Designing a minibinder against HypA, substitution by substitution

The target was the hydrogenase maturation factor HypA from Thermodesulfobacteriota.

Target sequence: MHEMSLVQGLIEQLVALAAEHDKQRILTVTVDIGPLSGVAIDSFQFAFDILSKENNLTNEASLTIINSPATFRCVQCGHEESAAVRPDQCSKCQESLLIPEGGDAITLNQVELE

Starting minibinder sequence: QEPEYEVYLYRDGDGNPRFKIAEIEPDGRIIIFDVFPMPDGFPKSYQVKKFKSFDEALEEAEKILNQ

Structure prediction before any mutation:
């Protein structure tokens, strides 16, 4: 499953981060899942709940998922709007073509370690 | 007692310079902010400087990245 692979990669990154800072346990993890990423939040959370229990570093960690809106830029007038879904029309000039900037990434925002 | 802040520099998977901020709690926990996009590799980083406030740490990190 796609989300299982993403979470496996996340746990590998958490292990590396803990080693860099000489820490032994992950307490909290905050992930920003972009609205254009194609990742199902519930599936990501479910995969984390399963895979995190297989590692002593992460077995008590709590995951927080946030959804920052994407920025859409009008090709006609350059107006930018923040939204989870591409607007049908630019609010300034009514142009229907708006191009997203970002919003397709999954970002590891914050990690608390001890 | 108040937390301390450290700024670390690293290069992401595309070679671009990035930073992270470590907030060091008096009890020894740390909180890492502005970590990298997933599923990126975890790059080597190095400590730049220590600060007494998050805003000072962020300001310095932004100066370094903007030249």
């Amino acid at each position: 499953m796609h989300e299982m692979s993403l979470v496996q990669g996340l746990i590998e990154q958490l292990v590396a981060l803990a080693a860099e800072h000489d820490k032994q346990r992950i307490l909290t993890v905050t992930v920003d899942i972009g609205p254009l990423s194609g990742v199902a939040i519930d599936s990501f959370q479910f995969a984390f709940d399963i895979l995190s229990k297989e590692n002593n570093l992460t077995n008590e960690a709590s995951l927080t998922i946030i959804n920052s809106p994407a920025t859409f830029r009008c090709v006609q007038c350059g107006h930018e709007e923040s939204a989870a879904v591409r607007p049908d029309q630019c609010s300034k000039c009514q142009e229907s073509l708006l191009i997203p900037e970002g919003g397709d990434a999954i970002t590891l925002n914050q990690v608390e370690l001890e | 007692q108040e937390p301390e802040y450290e700024v670390y520099l690293y290069r992401d998977g595309d070679g671009n310079p990035r930073f992270k901020i470590a907030e060091i709690e008096p009890d020894g926990r740390i909180i890492i902010f502005d970590v990298f996009p997933m599923p990126d590799g975890f790059p080597k980083s190095y400590q730049v400087k220590k600060f007494k406030s998050f805003d000072e740490a962020l300001e310095e990190a932004e100066k370094i990245l903007n030249q």

All structures and outcomes described here are computed predictions, plausible but untested by experiment.

1. The first candidate carried R29L, in the binder's third strand, where the arginine lay against target L27 and formed a salt bridge with target E112. It scored below the starting design, which remained the current lead. The variant could not be placed reliably on the target. Leucine has no charge to offer E112, so losing the salt bridge was a plausible cause.

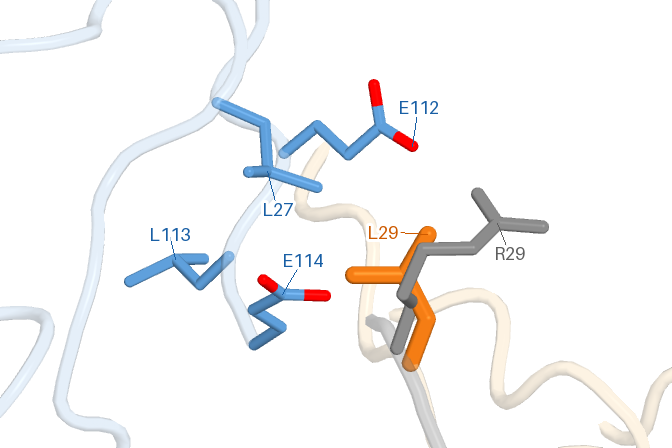
R29L overlaid on the earlier design's pose, with the old side chain in gray, the new one in orange, and target residues including L27 and E112 in blue. Throughout, dashed lines are the polar contacts of just the one model drawn; a bond that most other predictions lack is treated as absent in the text.

2. P37F changed a binder loop proline that only grazed target I106 and T107. This candidate scored above the starting design and became the current lead. The phenylalanine settled against target L6, L10 and I106, probably helping by covering that hydrophobic patch. Nearby, the backbones of binder F36 and M38 gained hydrogen bonds to target Q13, and binder P39 met target G9.

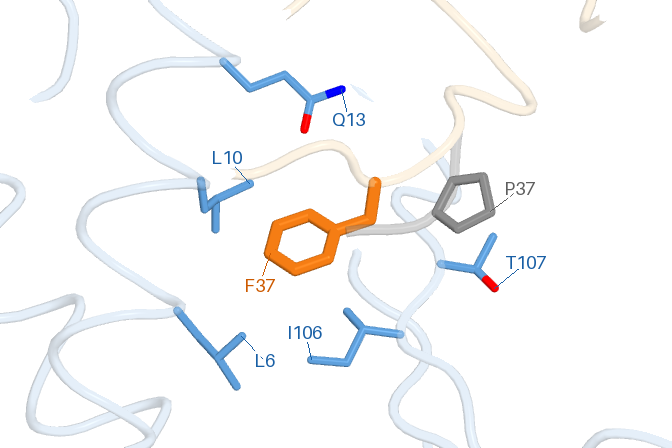
P37F with target L6, L10, Q13 and I106.

3. F37Q replaced the new ring, which rested on target L6, L10 and I106, with a polar amide. The result scored below the current lead. Glutamine left the patch for target A105, and the neighboring contacts with target Q13 and G9 disappeared. This suggested that the ring both covered nonpolar surface and held the surrounding loop in place.

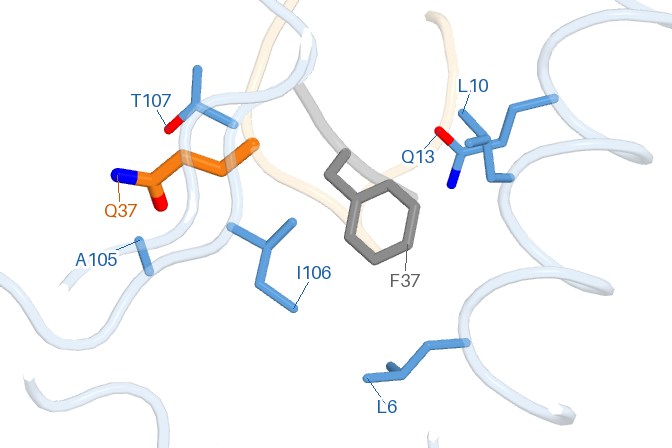
F37Q with target L6, L10, A105 and I106.

4. Next came R29S+D34E+P39I+S45N. In the current lead, binder R29 contacted target L27 and E112, D34 paired its backbone with target N109, P39 touched target G9, and S45 hydrogen-bonded to target E20. The combination scored far below the lead, and no dependable structure of the complex emerged. Removing R29 may have contributed, given the first candidate, but the substitutions' effects could not be separated.

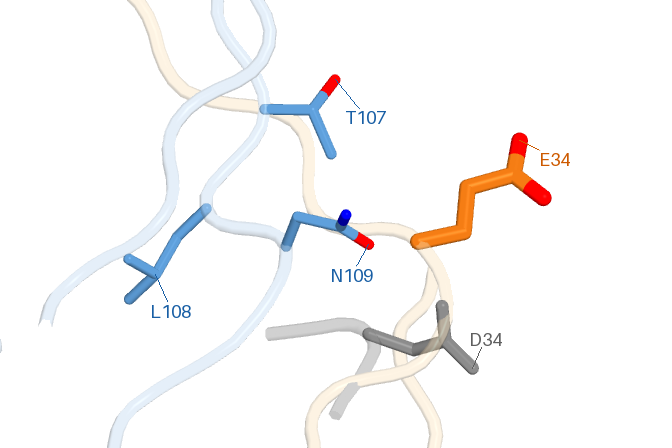
D34E with target T107, L108 and N109.

5. R29Y put an aromatic ring in place of the arginine that reached target L27 and E112. It scored far below the current lead, with its position on the target left uncertain. Since neither leucine nor tyrosine could stand in for arginine, this site probably depended on a long, positively charged side chain facing the target glutamate.

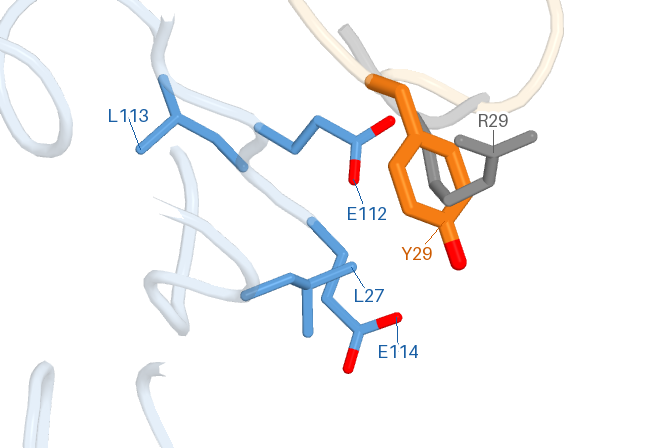
R29Y with target L27 and E112.

6. In the binder's second strand, K20Y replaced a lysine that touched target L17, formed a salt bridge with target E20 and hydrogen-bonded to target H21. The candidate scored far above the current lead and took its place. Tyrosine gave up the salt bridge but lay against both L17 and H21 while keeping the hydrogen bond. A broad ring with a polar tip likely suited this partly nonpolar helix face better than a flexible chain. Elsewhere, binder D34 gained a backbone hydrogen bond with target L108, while binder I32 and P39 lost touch with target H21 and G9, respectively.

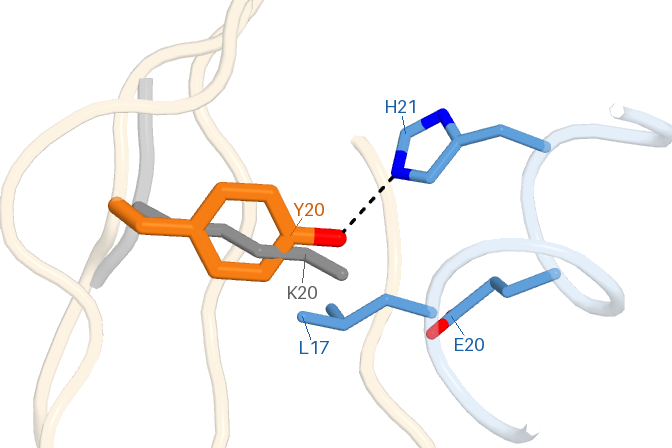
K20Y with target L17, E20 and H21.

7. K44R exchanged one positive side chain for another at a binder loop position that just brushed target E20. It scored about level with the current lead and was not kept. Arginine made equally little contact, although binder P39 returned to target G9. Position 44 seemed too peripheral for the exchange to matter.

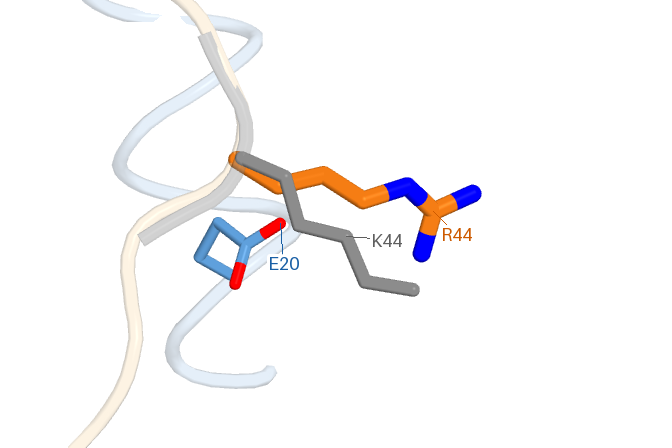
K44R with target E20.

8. I32Y+F33I+D34E+F37L altered the third strand and the following loop. Binder I32 had touched target L17 and L113 and paired with the backbone of V111, while binder F33 rested on target Q110. Binder D34 had paired with target L108 and N109, and binder F37 covered the patch around target I106. This candidate scored far below the current lead and gave no trustworthy arrangement of the complex. Crowding by tyrosine at 32 was one possibility, and D34E had now appeared in two large drops, but neither was tested alone.

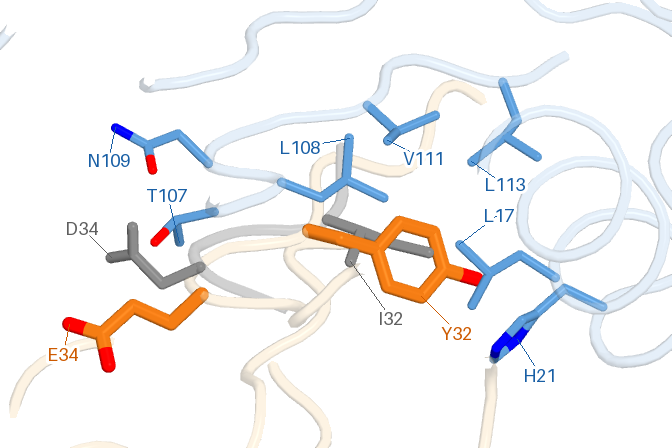
I32Y and D34E with target L17, H21, L108, N109, V111 and L113.

9. F42Y added a hydroxyl to a binder loop ring that leaned on target Q13 and L17. The variant scored below the current lead. Tyrosine kept those contacts and also reached target A16, but binder I32 lost its contact with target L17. The hydroxyl may have shifted the local fit, though the contacts gave no firm explanation.

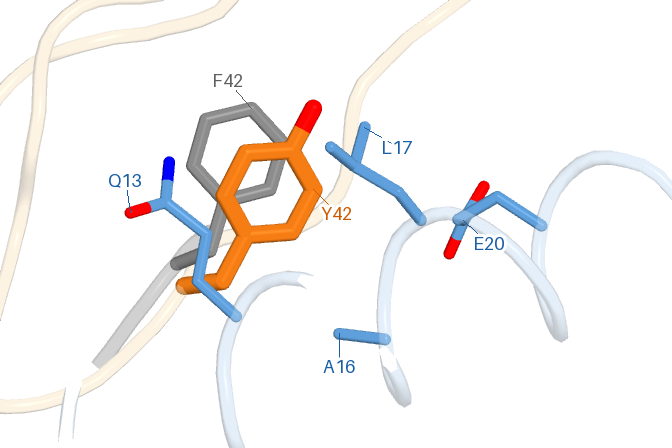
F42Y with target Q13, A16 and L17.

10. Y8R+I32L+F33Y+F36L changed the first and third strands. Binder Y8 had touched target H21, I32 sat against target L17 and L113, F33 met target Q110, and the F36 backbone hydrogen-bonded to target Q13. The candidate scored above the current lead, and all four substitutions were carried forward. R8 stayed against H21 and added a salt bridge with target E20. L32 extended its packing to target H21 and V111, while Y33 and L36 kept their predecessors' contacts. Binder V35 also reached target L17, and binder P39 regained target G9. The charge pair and fuller hydrophobic packing were both plausible contributors, but no single substitution could be credited.

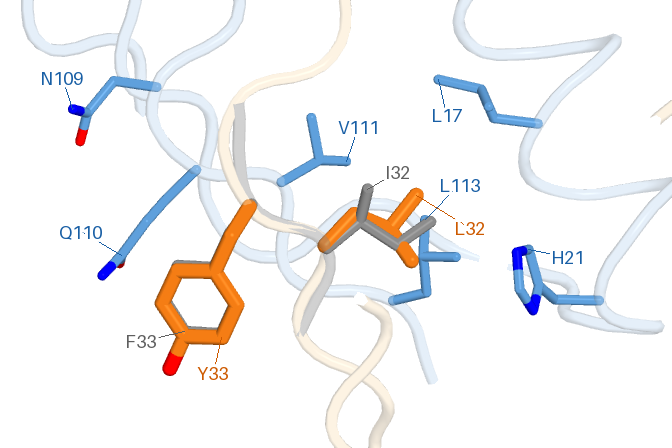
I32L and F33Y with target L17, H21, Q110, V111 and L113.

11. With F42H, the phenylalanine beside target Q13 and L17 became a smaller, more polar ring. This scored on a par with the current lead, so F42 stayed. Histidine preserved both contacts and added a hydrogen bond to Q13. That bond may merely have offset the loss of nonpolar surface.

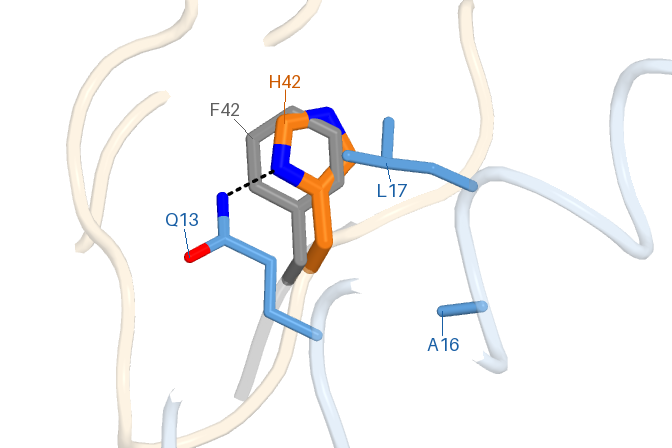
F42H with target Q13, A16 and L17.

12. S45Y enlarged a binder loop serine that hydrogen-bonded to target E20 through both backbone and side chain. It scored below the current lead. Tyrosine lay against E20 but made neither bond. The small serine probably let the loop approach the glutamate in a geometry that a bulky ring could not reproduce.

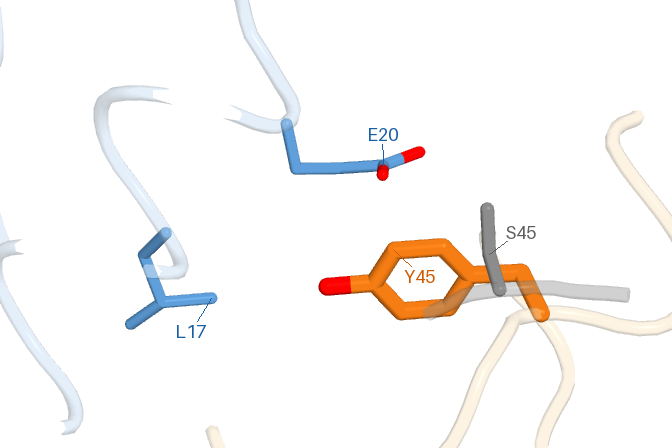
S45Y with target L17 and E20.

13. F37W enlarged the ring that covered target L6, L10 and I106, at a residue that also shared a backbone hydrogen bond with I106. The candidate scored below the current lead. Tryptophan touched the same patch plus target L108, but the backbone bond was gone. Accommodating the larger ring likely displaced the main chain, at a cost the extra packing did not repay.

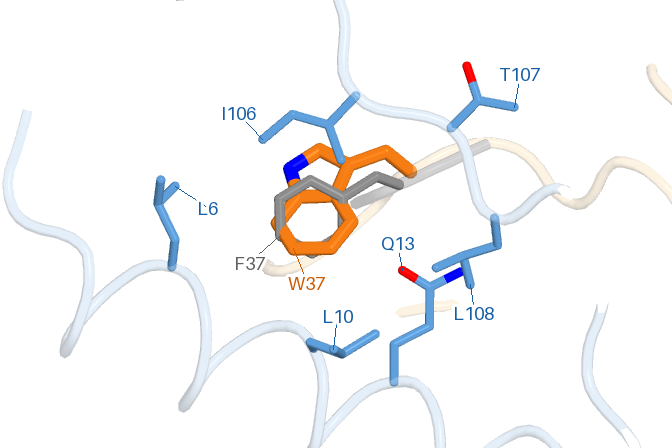
F37W with target L6, L10, I106 and L108.

14. I30V trimmed a third-strand residue that contacted target H21, K23 and L113 and paired with the L113 backbone. It scored about the same as the current lead and was not adopted. Valine lost only the K23 contact, which suggested that this contact was dispensable while the strand pairing and remaining packing held.

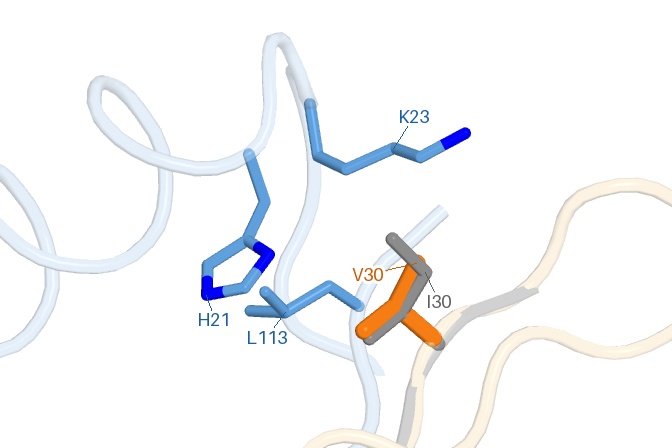
I30V with target H21, K23 and L113.

15. Y33F removed the hydroxyl from the binder ring resting on target Q110, restoring the starting residue. The result scored level with the current lead, which kept Y33. Phenylalanine met Q110 just as tyrosine had. The gain in candidate 10 therefore probably came from among its other substitutions.

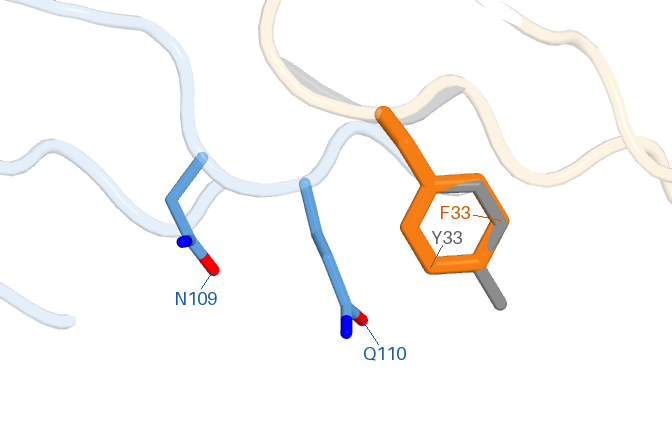
Y33F with target N109 and Q110.

16. D34I placed a branched hydrophobic residue where the binder's backbone hydrogen-bonded with target L108 and N109. This candidate scored far below the current lead. Isoleucine pressed against both residues but kept only the bond to N109. Binder V35 also lost its backbone bond to L108 and its packing against target L17 and L108. Although the aspartate's contacts ran through its backbone, the side chain apparently influenced how well this stretch could pair with the target strand.

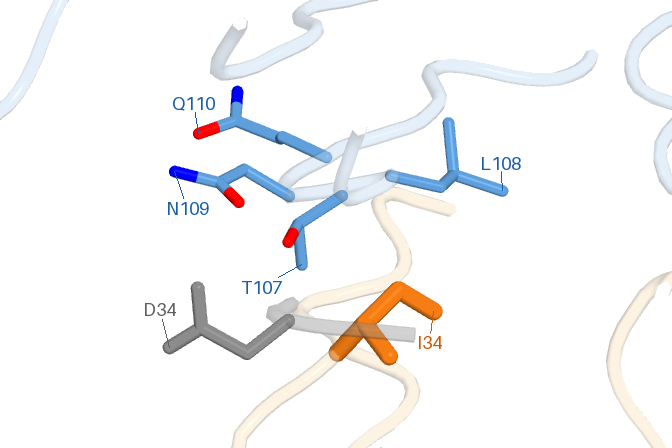
D34I with target L108, N109 and Q110.

17. I30V+Y33K+D34H+S45K changed the binder residues facing target H21, K23 and L113 (position 30), Q110 (33), L108 and N109 (34), and E20 (45). Together they scored below the current lead. V30 lost H21, K33 only skimmed the target strand, H34 lost the backbone bond to L108, and K45 found no lasting partner. Binder R8 and P39 also lost packing contacts, while binder F37 gained target G9. Because I30V alone had been neutral, the other substitutions were the likelier causes.

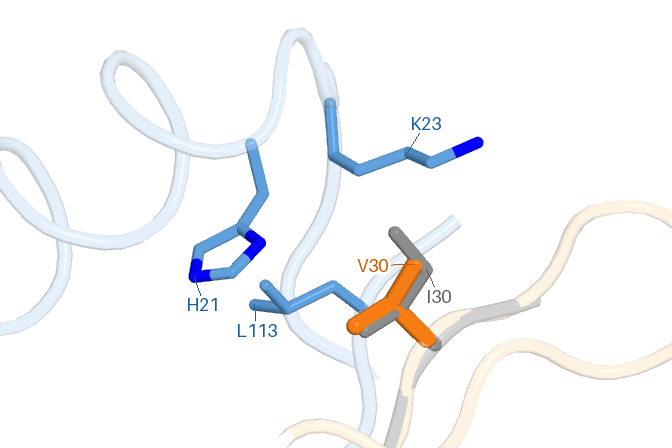
I30V with target H21, K23 and L113.

18. Another candidate combined L32I+D34N+F37H+Q47L. Binder L32 had contacted target L17, H21, V111 and L113, D34 paired with target L108 and N109, F37 covered the hydrophobic patch, and Q47 had no consistent target contact. It scored roughly even with the current lead and was not retained. N34 preserved the backbone pairing, and L47 stayed off the interface. H37 kept the patch and the backbone bond to target I106, adding contact with target L108 and a hydrogen bond to the backbone of target L6. Meanwhile I32 packed less widely, binder R8 lost its salt bridge, and binder Y20 traded packing on target H21 for a hydrogen bond to target E20. Gains and losses may have cancelled out.

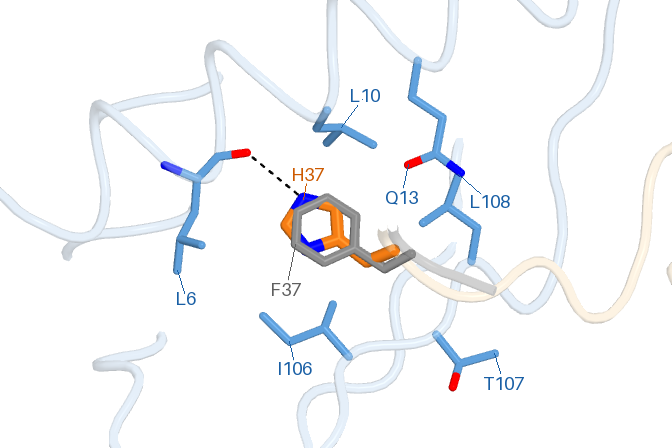
F37H with target L6, L10, I106 and L108.

19. F42W put a larger ring at the binder loop position next to target Q13 and L17. It scored about level with the current lead, which stayed unchanged. Tryptophan added contact with target A16 and a hydrogen bond to target E20, while binder V35 lost target L17. With both histidine and tryptophan tolerated here, neither size nor polarity alone explained the earlier drop with tyrosine.

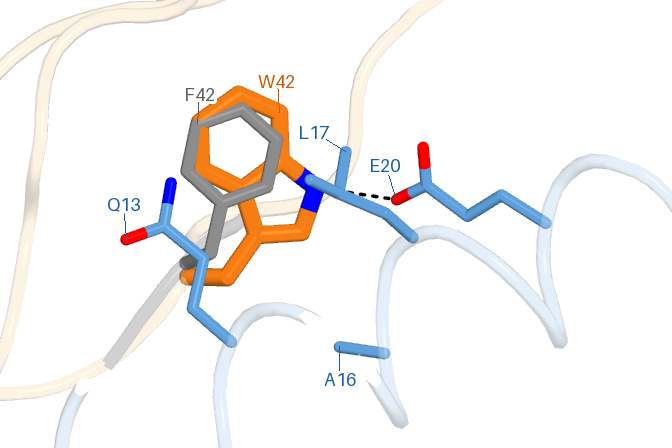
F42W with target Q13, A16, L17 and E20.

The best design overall was candidate 10, which carried Y8R+K20Y+I32L+F33Y+F36L+P37F relative to the start. It scored far above the starting design, and its interface was predicted with confidence.

Final sequence: QEPEYEVRLYRDGDGNPRFYIAEIEPDGRIILYDVLFMPDGFPKSYQVKKFKSFDEALEEAEKILNQ

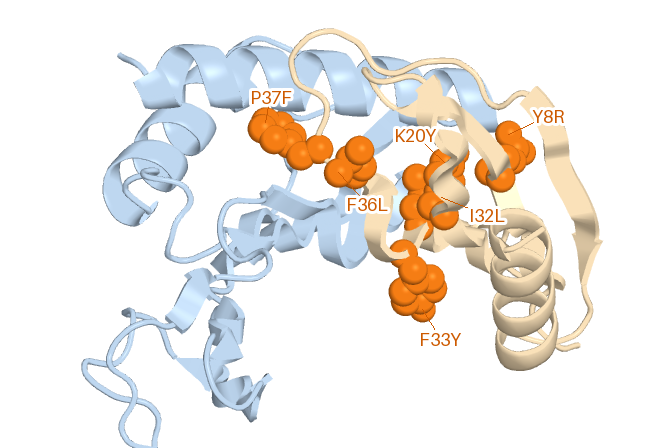
The final complex, with the target in pale blue, the binder in pale orange, and side chains that differ from the start as orange spheres.

The predictions favored a binder whose third strand paired backbone to backbone with HypA, joining binder positions 30, 32, 34 and 35 to target L113, V111, N109 and L108. Aliphatic side chains suited 30, 32 and 35, and either phenylalanine or tyrosine served at 33. Aspartate preserved the pairing at 34, as did asparagine in one combination. At one end of this strand, binder position 29 needed its arginine facing target E112. At the other, position 37 favored a medium-sized ring over target L6, L10 and I106, with phenylalanine the best supported.

Along the target helix, the clearest gain came from tyrosine at binder position 20, against target L17 and H21. Target E20 was met by a small hydrogen-bonding serine at 45 and by arginine at 8, although that arginine was never tested alone. Binder position 42 accepted phenylalanine, histidine or tryptophan. The predictions argued against leucine or tyrosine at 29, isoleucine at 34, proline, glutamine or tryptophan at 37, and tyrosine at 42 or 45. Extra packing was generally a poor trade when it cost a backbone hydrogen bond.